Editing a minibinder against a PadR domain

The target is the transcription regulator PadR N-terminal domain-containing protein.

Target sequence: MSGLTEKLRRVYVPMTETGFYILFCLQKERHGYSITQKVKDLTEGQLSISPGTMYGTLAKMEKDGLIAFVREEEKRKLYSITELGRQILELEIQRIERLYRNSKEEV

Starting binder: STKEELIRAVEEKAKETTDGEDLKINLEALKAIAAKHGFDSDAILLKKMEMGKDDVYEDEKEPGVAAVRFEDLKEAIEAL

All structures and binding effects here come from computation, and none is a laboratory measurement.

Q: If I introduce D42E into the binder's third helix, does predicted binding go down?

A: Yes, it drops. Asp42 packs against target Pro51 and hydrogen-bonds to the backbone of target Gly52. Glu keeps the bond but loses the packing, so the longer side chain may fit less snugly. Contacts also shift around binder Asp54. The starting binder remains the working design.

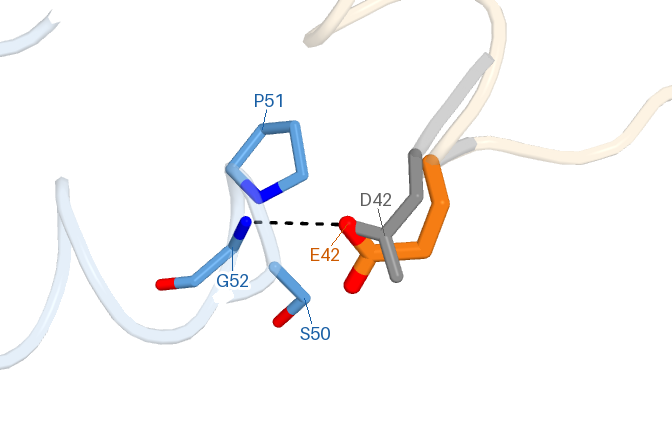
D42E beside target Ser50, Pro51 and Gly52, with the old side chain gray, the new one orange and target residues blue. In every panel, a dashed line is a polar contact in that particular model; only those that persist from model to model count as bonds in the text.

Q: What's the verdict on G52W, in the loop after that helix?

A: Unfavourable, with much weaker predicted binding. Binder Gly52 only grazes target Glu74, Lys75 and Arg76, and the mutant has no reliable bound pose. The loop may need glycine's flexibility or lack room for Trp.

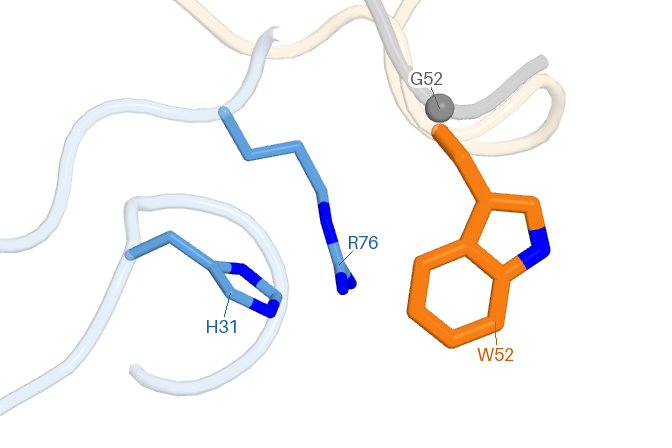
G52W with target His31 and Arg76.

Q: Would you expect V56Y, further along the loop, to help the binder engage the target?

A: Yes, it is predicted to help. Val56 packs on target Tyr55, and its backbone bonds to target Lys77. Tyr keeps both, extends the packing to the target's Leu58, Ala59 and Tyr79, and hydrogen-bonds to its Glu62 and Leu58 backbone. The ring appears to fill a largely hydrophobic space that Val leaves open. This mutant becomes the working design.

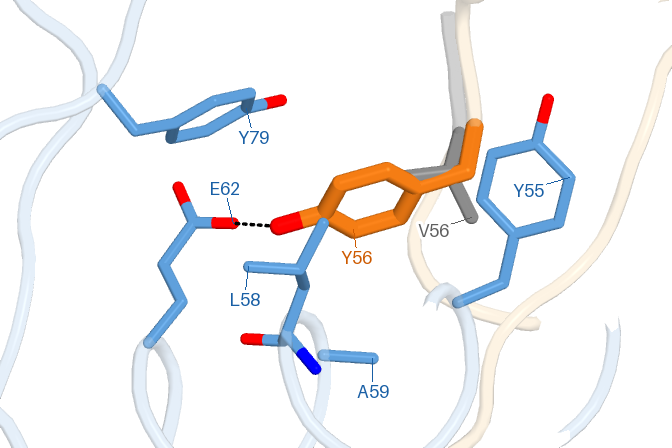
V56Y among target Tyr55, Leu58, Ala59, Glu62 and Tyr79.

Q: Is it correct to say that the loop mutant G64S outperforms the working design?

A: Incorrect; it is predicted to underperform badly. Gly64 lightly brushes the target helix from Gly56 to Lys63, and Ser packs on Lys63. That contact doesn't explain the loss, though the loop may need a backbone shape that favors glycine.

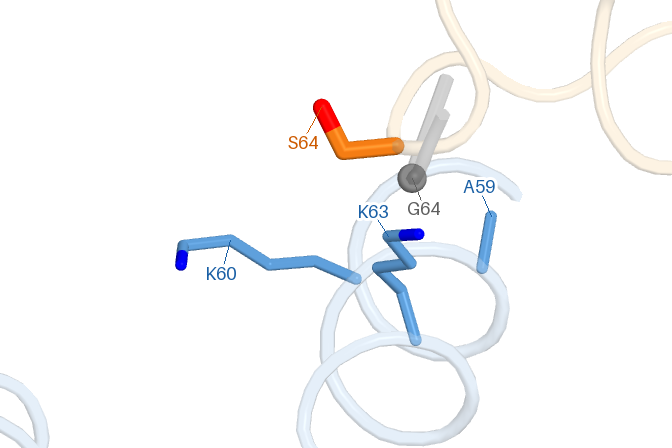
G64S near target Ala59, Lys60 and Lys63.

Q: I'm curious, does the loop edit D54N leave the target bound more firmly?

A: No, about as firmly in the model. Asp54 hydrogen-bonds to the target's His31 and its Gly32 and Tyr33 backbone, and packs on these and Arg76. Asn retains only a backbone bond to target Tyr55. The contacts don't explain why losing so much costs so little. Asp stays.

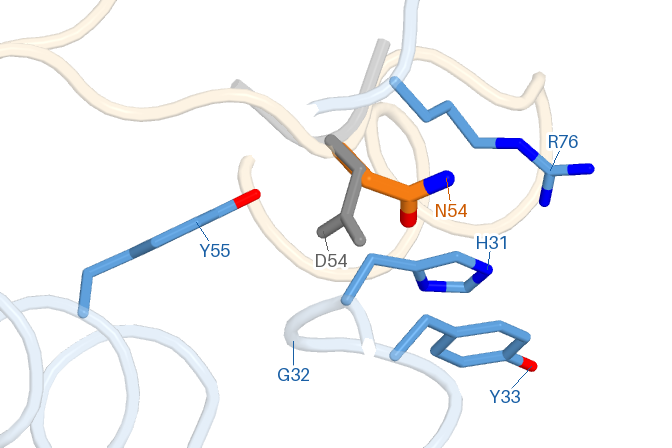
D54N with target His31, Gly32, Tyr33, Tyr55 and Arg76.

Q: Does the neighbouring mutant D55S bind less well than the working design?

A: No, it is predicted to bind far better. Asp55 lies close to target Glu72, another negative charge. Ser removes that pairing, still packs on target Lys77, hydrogen-bonds to the target's Lys75 backbone instead of Lys77's, and adds a backbone bond to target Tyr55. Binder Lys48, Lys53 and Asp54 gain contacts too. Relieving the repulsion probably lets the loop settle. D55S joins V56Y in the working design.

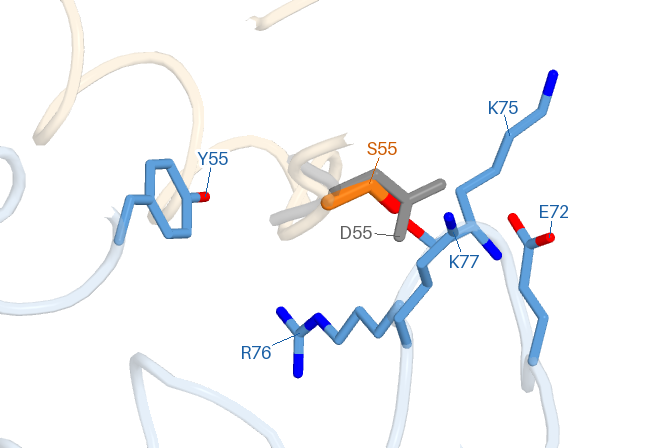
D55S with target Tyr55, Glu72, Lys75, Arg76 and Lys77.

Q: If I now introduce the reversal Y56V, does predicted binding go down?

A: Yes, it drops. Val still reaches target Tyr55 and Leu58, but gives up the packing on Ala59 and Tyr79 and the side-chain hydrogen bonds. Binder Lys48, Asp54 and Ser55 also lose contacts. Tyr evidently still matters alongside Ser55, and it stays.

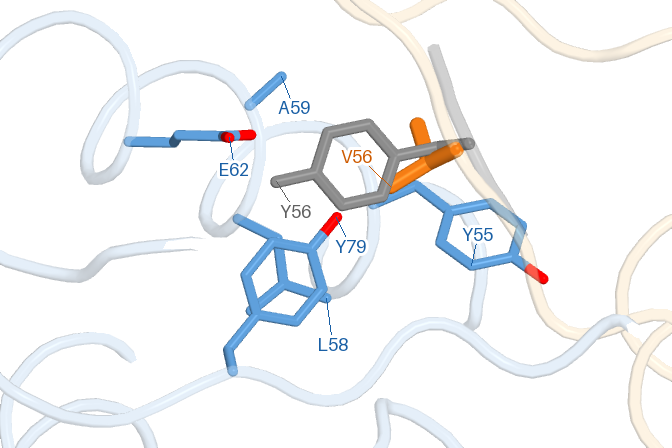
Y56V among target Tyr55, Leu58, Ala59, Glu62 and Tyr79.

Q: What's the verdict on K48E, in the third helix?

A: Strongly unfavourable for predicted binding. Lys48 both hydrogen-bonds to target Tyr55 and packs against it, whereas Glu hardly reaches it. Lys offers a long hydrocarbon stem and a hydrogen-bond donor, which the shorter, negative Glu probably cannot replace.

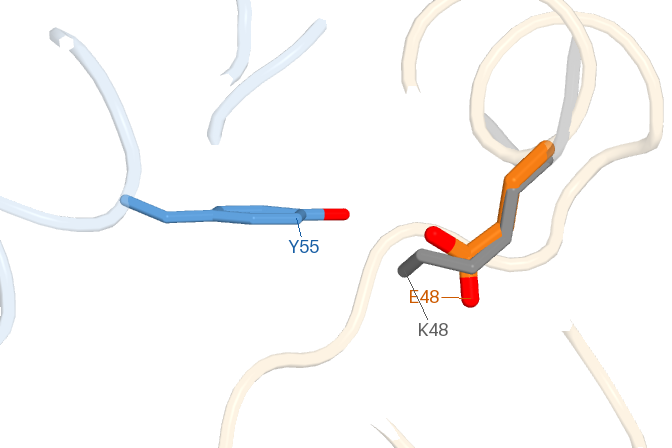
K48E beside target Tyr55.

Q: Would you expect L46G in that helix, together with V68L in the second strand, to help?

A: No, the pair is predicted to hinder engagement greatly. Gly all but abandons Leu46's packing on target Pro51, while Leu68 packs on target Tyr55 as Val did. Binder Met49 and Glu50 lose touch with target Tyr33. Glycine tends to loosen helices and a larger Leu could crowd its neighbours, but neither edit can be blamed alone.

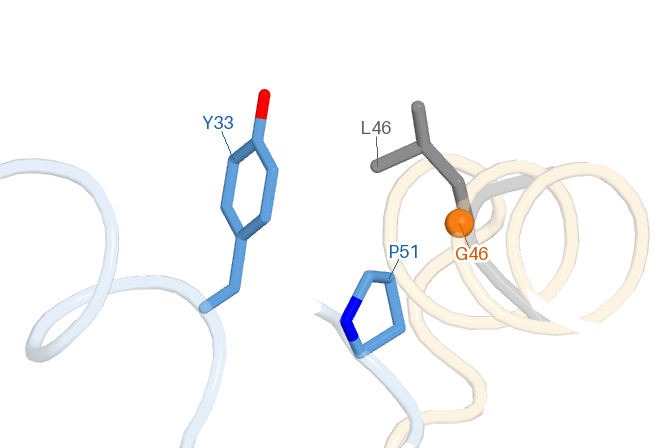
L46G with target Tyr33 and Pro51.

Q: Is it correct to say that Y56L outperforms the working design?

A: Incorrect; its computed binding is far weaker. Leu packs on target Tyr55, Leu58 and Ala59, but misses Tyr79 and cannot make Tyr's side-chain hydrogen bonds. Hydrophobic character alone seems insufficient here.

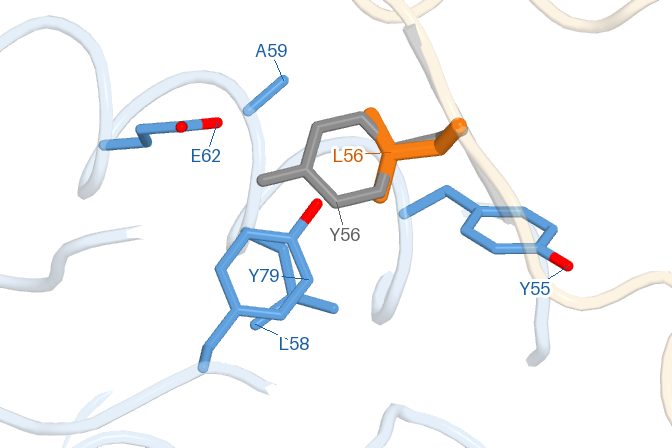
Y56L among target Tyr55, Leu58, Ala59, Glu62 and Tyr79.

Q: And does Y56I leave the target bound more firmly?

A: No, much less firmly, by prediction. Ile packs only on target Tyr55 and Leu58, and as with Leu, binder Lys48, Lys53 and Asp54 lose packing. A branched chain seems a poor substitute for a flat ring, although the contacts don't explain why Ile and Leu fare worse than Val.

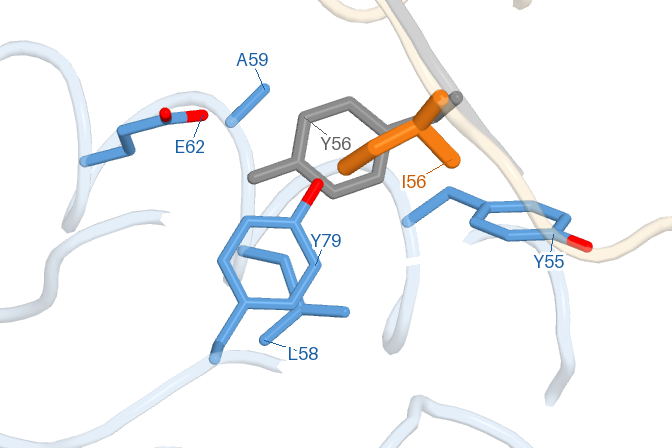
Y56I among target Tyr55, Leu58, Ala59, Glu62 and Tyr79.

Q: Does the mutant combining K48R and Y56G bind less well than the working design?

A: Yes, far less well in the model. Arg48 keeps the hydrogen bond to target Tyr55 but loses the packing, and Gly56 keeps only the backbone bond to target Lys77. Losing the ring fits the other results at binder position 56, but Arg's share is unknown.

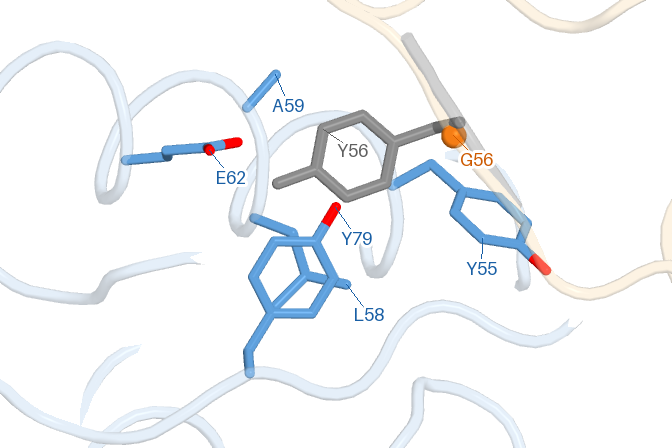
Y56G among target Tyr55, Leu58, Ala59, Glu62 and Tyr79.

Q: If I introduce L45E in the third helix, does predicted binding go down?

A: Yes, sharply. Leu45 packs against target Pro51 and Tyr55, and with Glu no dependable pose emerges. Burying a charge against these rings would mean stripping its water with little in return, a likely cause.

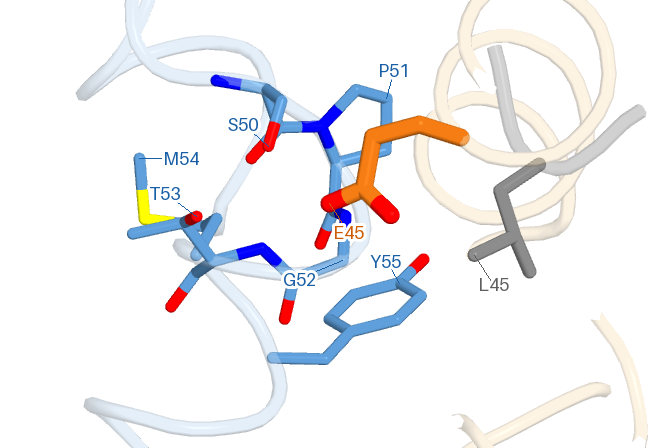
L45E laid onto the earlier design's pose, with target Ser50 through Tyr55.

Q: What's the verdict on the loop edits K53M and E58Q together?

A: Favourable: predicted binding improves. Met53 packs on target Lys75 as Lys did, but without a like charge. Glu58 only skims target Lys63, whereas Gln packs on target Ala59 and hydrogen-bonds to its backbone and to target Glu62. Unlike Glu, a neutral amide can donate such bonds. Either edit may contribute, and both enter the working design.

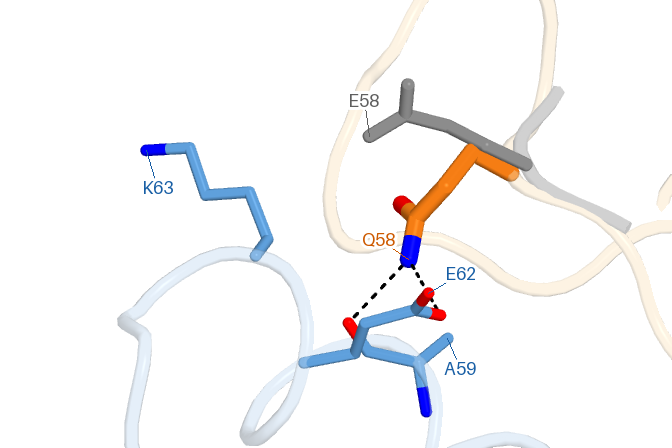
E58Q with target Ala59, Glu62 and Lys63.

Q: Would you expect D42E, now paired with M53I, to help?

A: No, predicted engagement is about the same. Glu42 again keeps the bond to target Gly52 and loses the packing on Pro51, while Ile53 packs on target Lys75 as Met does. The contacts don't show why the earlier penalty is absent. Neither edit is kept.

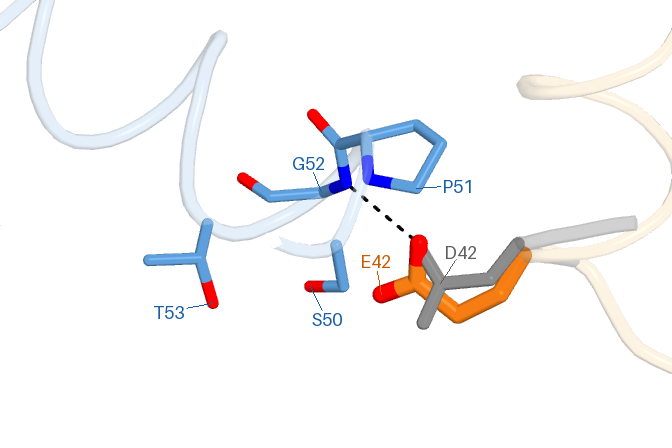
D42E with target Ser50, Pro51, Gly52 and Thr53.

Q: Is it correct to say that Y56F with E75A, in the fourth helix, outperforms the working design?

A: Incorrect; predicted performance is on par. Phe keeps the packing on target Tyr55, Leu58, Ala59 and Tyr79 without the hydroxyl's hydrogen bonds. Binder Glu75 scarcely meets target Lys75, and Ala makes no lasting contact. The ring seems to matter more than the hydroxyl, though the second edit leaves some doubt. The working design stands.

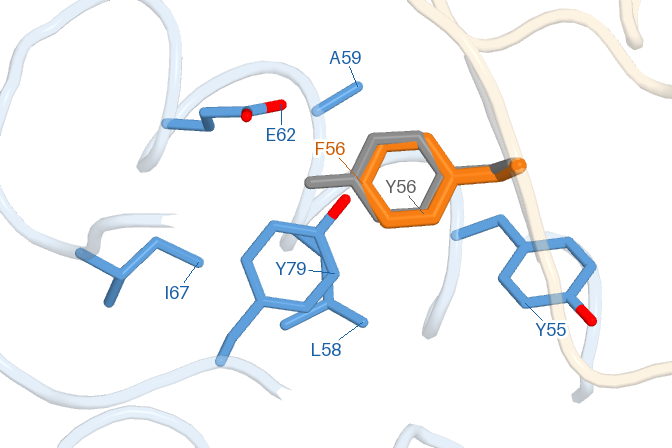
Y56F among target Tyr55, Leu58, Ala59, Glu62, Ile67 and Tyr79.

The best design carries K53M, D55S, V56Y and E58Q. It is predicted to bind far better than the starting binder, with a confidently modelled interface.

Final binder: STKEELIRAVEEKAKETTDGEDLKINLEALKAIAAKHGFDSDAILLKKMEMGMDSYYQDEKEPGVAAVRFEDLKEAIEAL

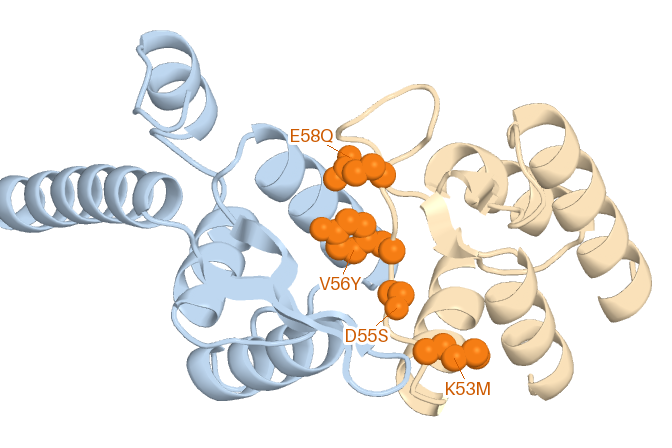
The final complex, with the target pale blue, the binder pale orange and side chains that differ from the start as orange spheres.

So what does this target want? The predictions favor a binder that surrounds target Tyr55 and covers Pro51. From the binder's third helix, that means hydrophobic Leu45 and the long, hydrogen-bonding Lys48, with Asp42, Leu46 and Met49 also packing against Pro51, though the last two are never tested alone.

In the binder's loop, they favor an aromatic ring at 56 that reaches target Tyr79, and a small, neutral Ser at 55 near target Glu72. As a pair, uncharged Met53 beside target Lys75 and Gln58 facing target Glu62 also do well. Binder position 54 accepts Asp or Asn.

The predictions argue against Glu at binder positions 45 and 48, Asp at 55, aliphatic side chains at 56, and replacing the loop glycines, at least with Trp at 52 or Ser at 64.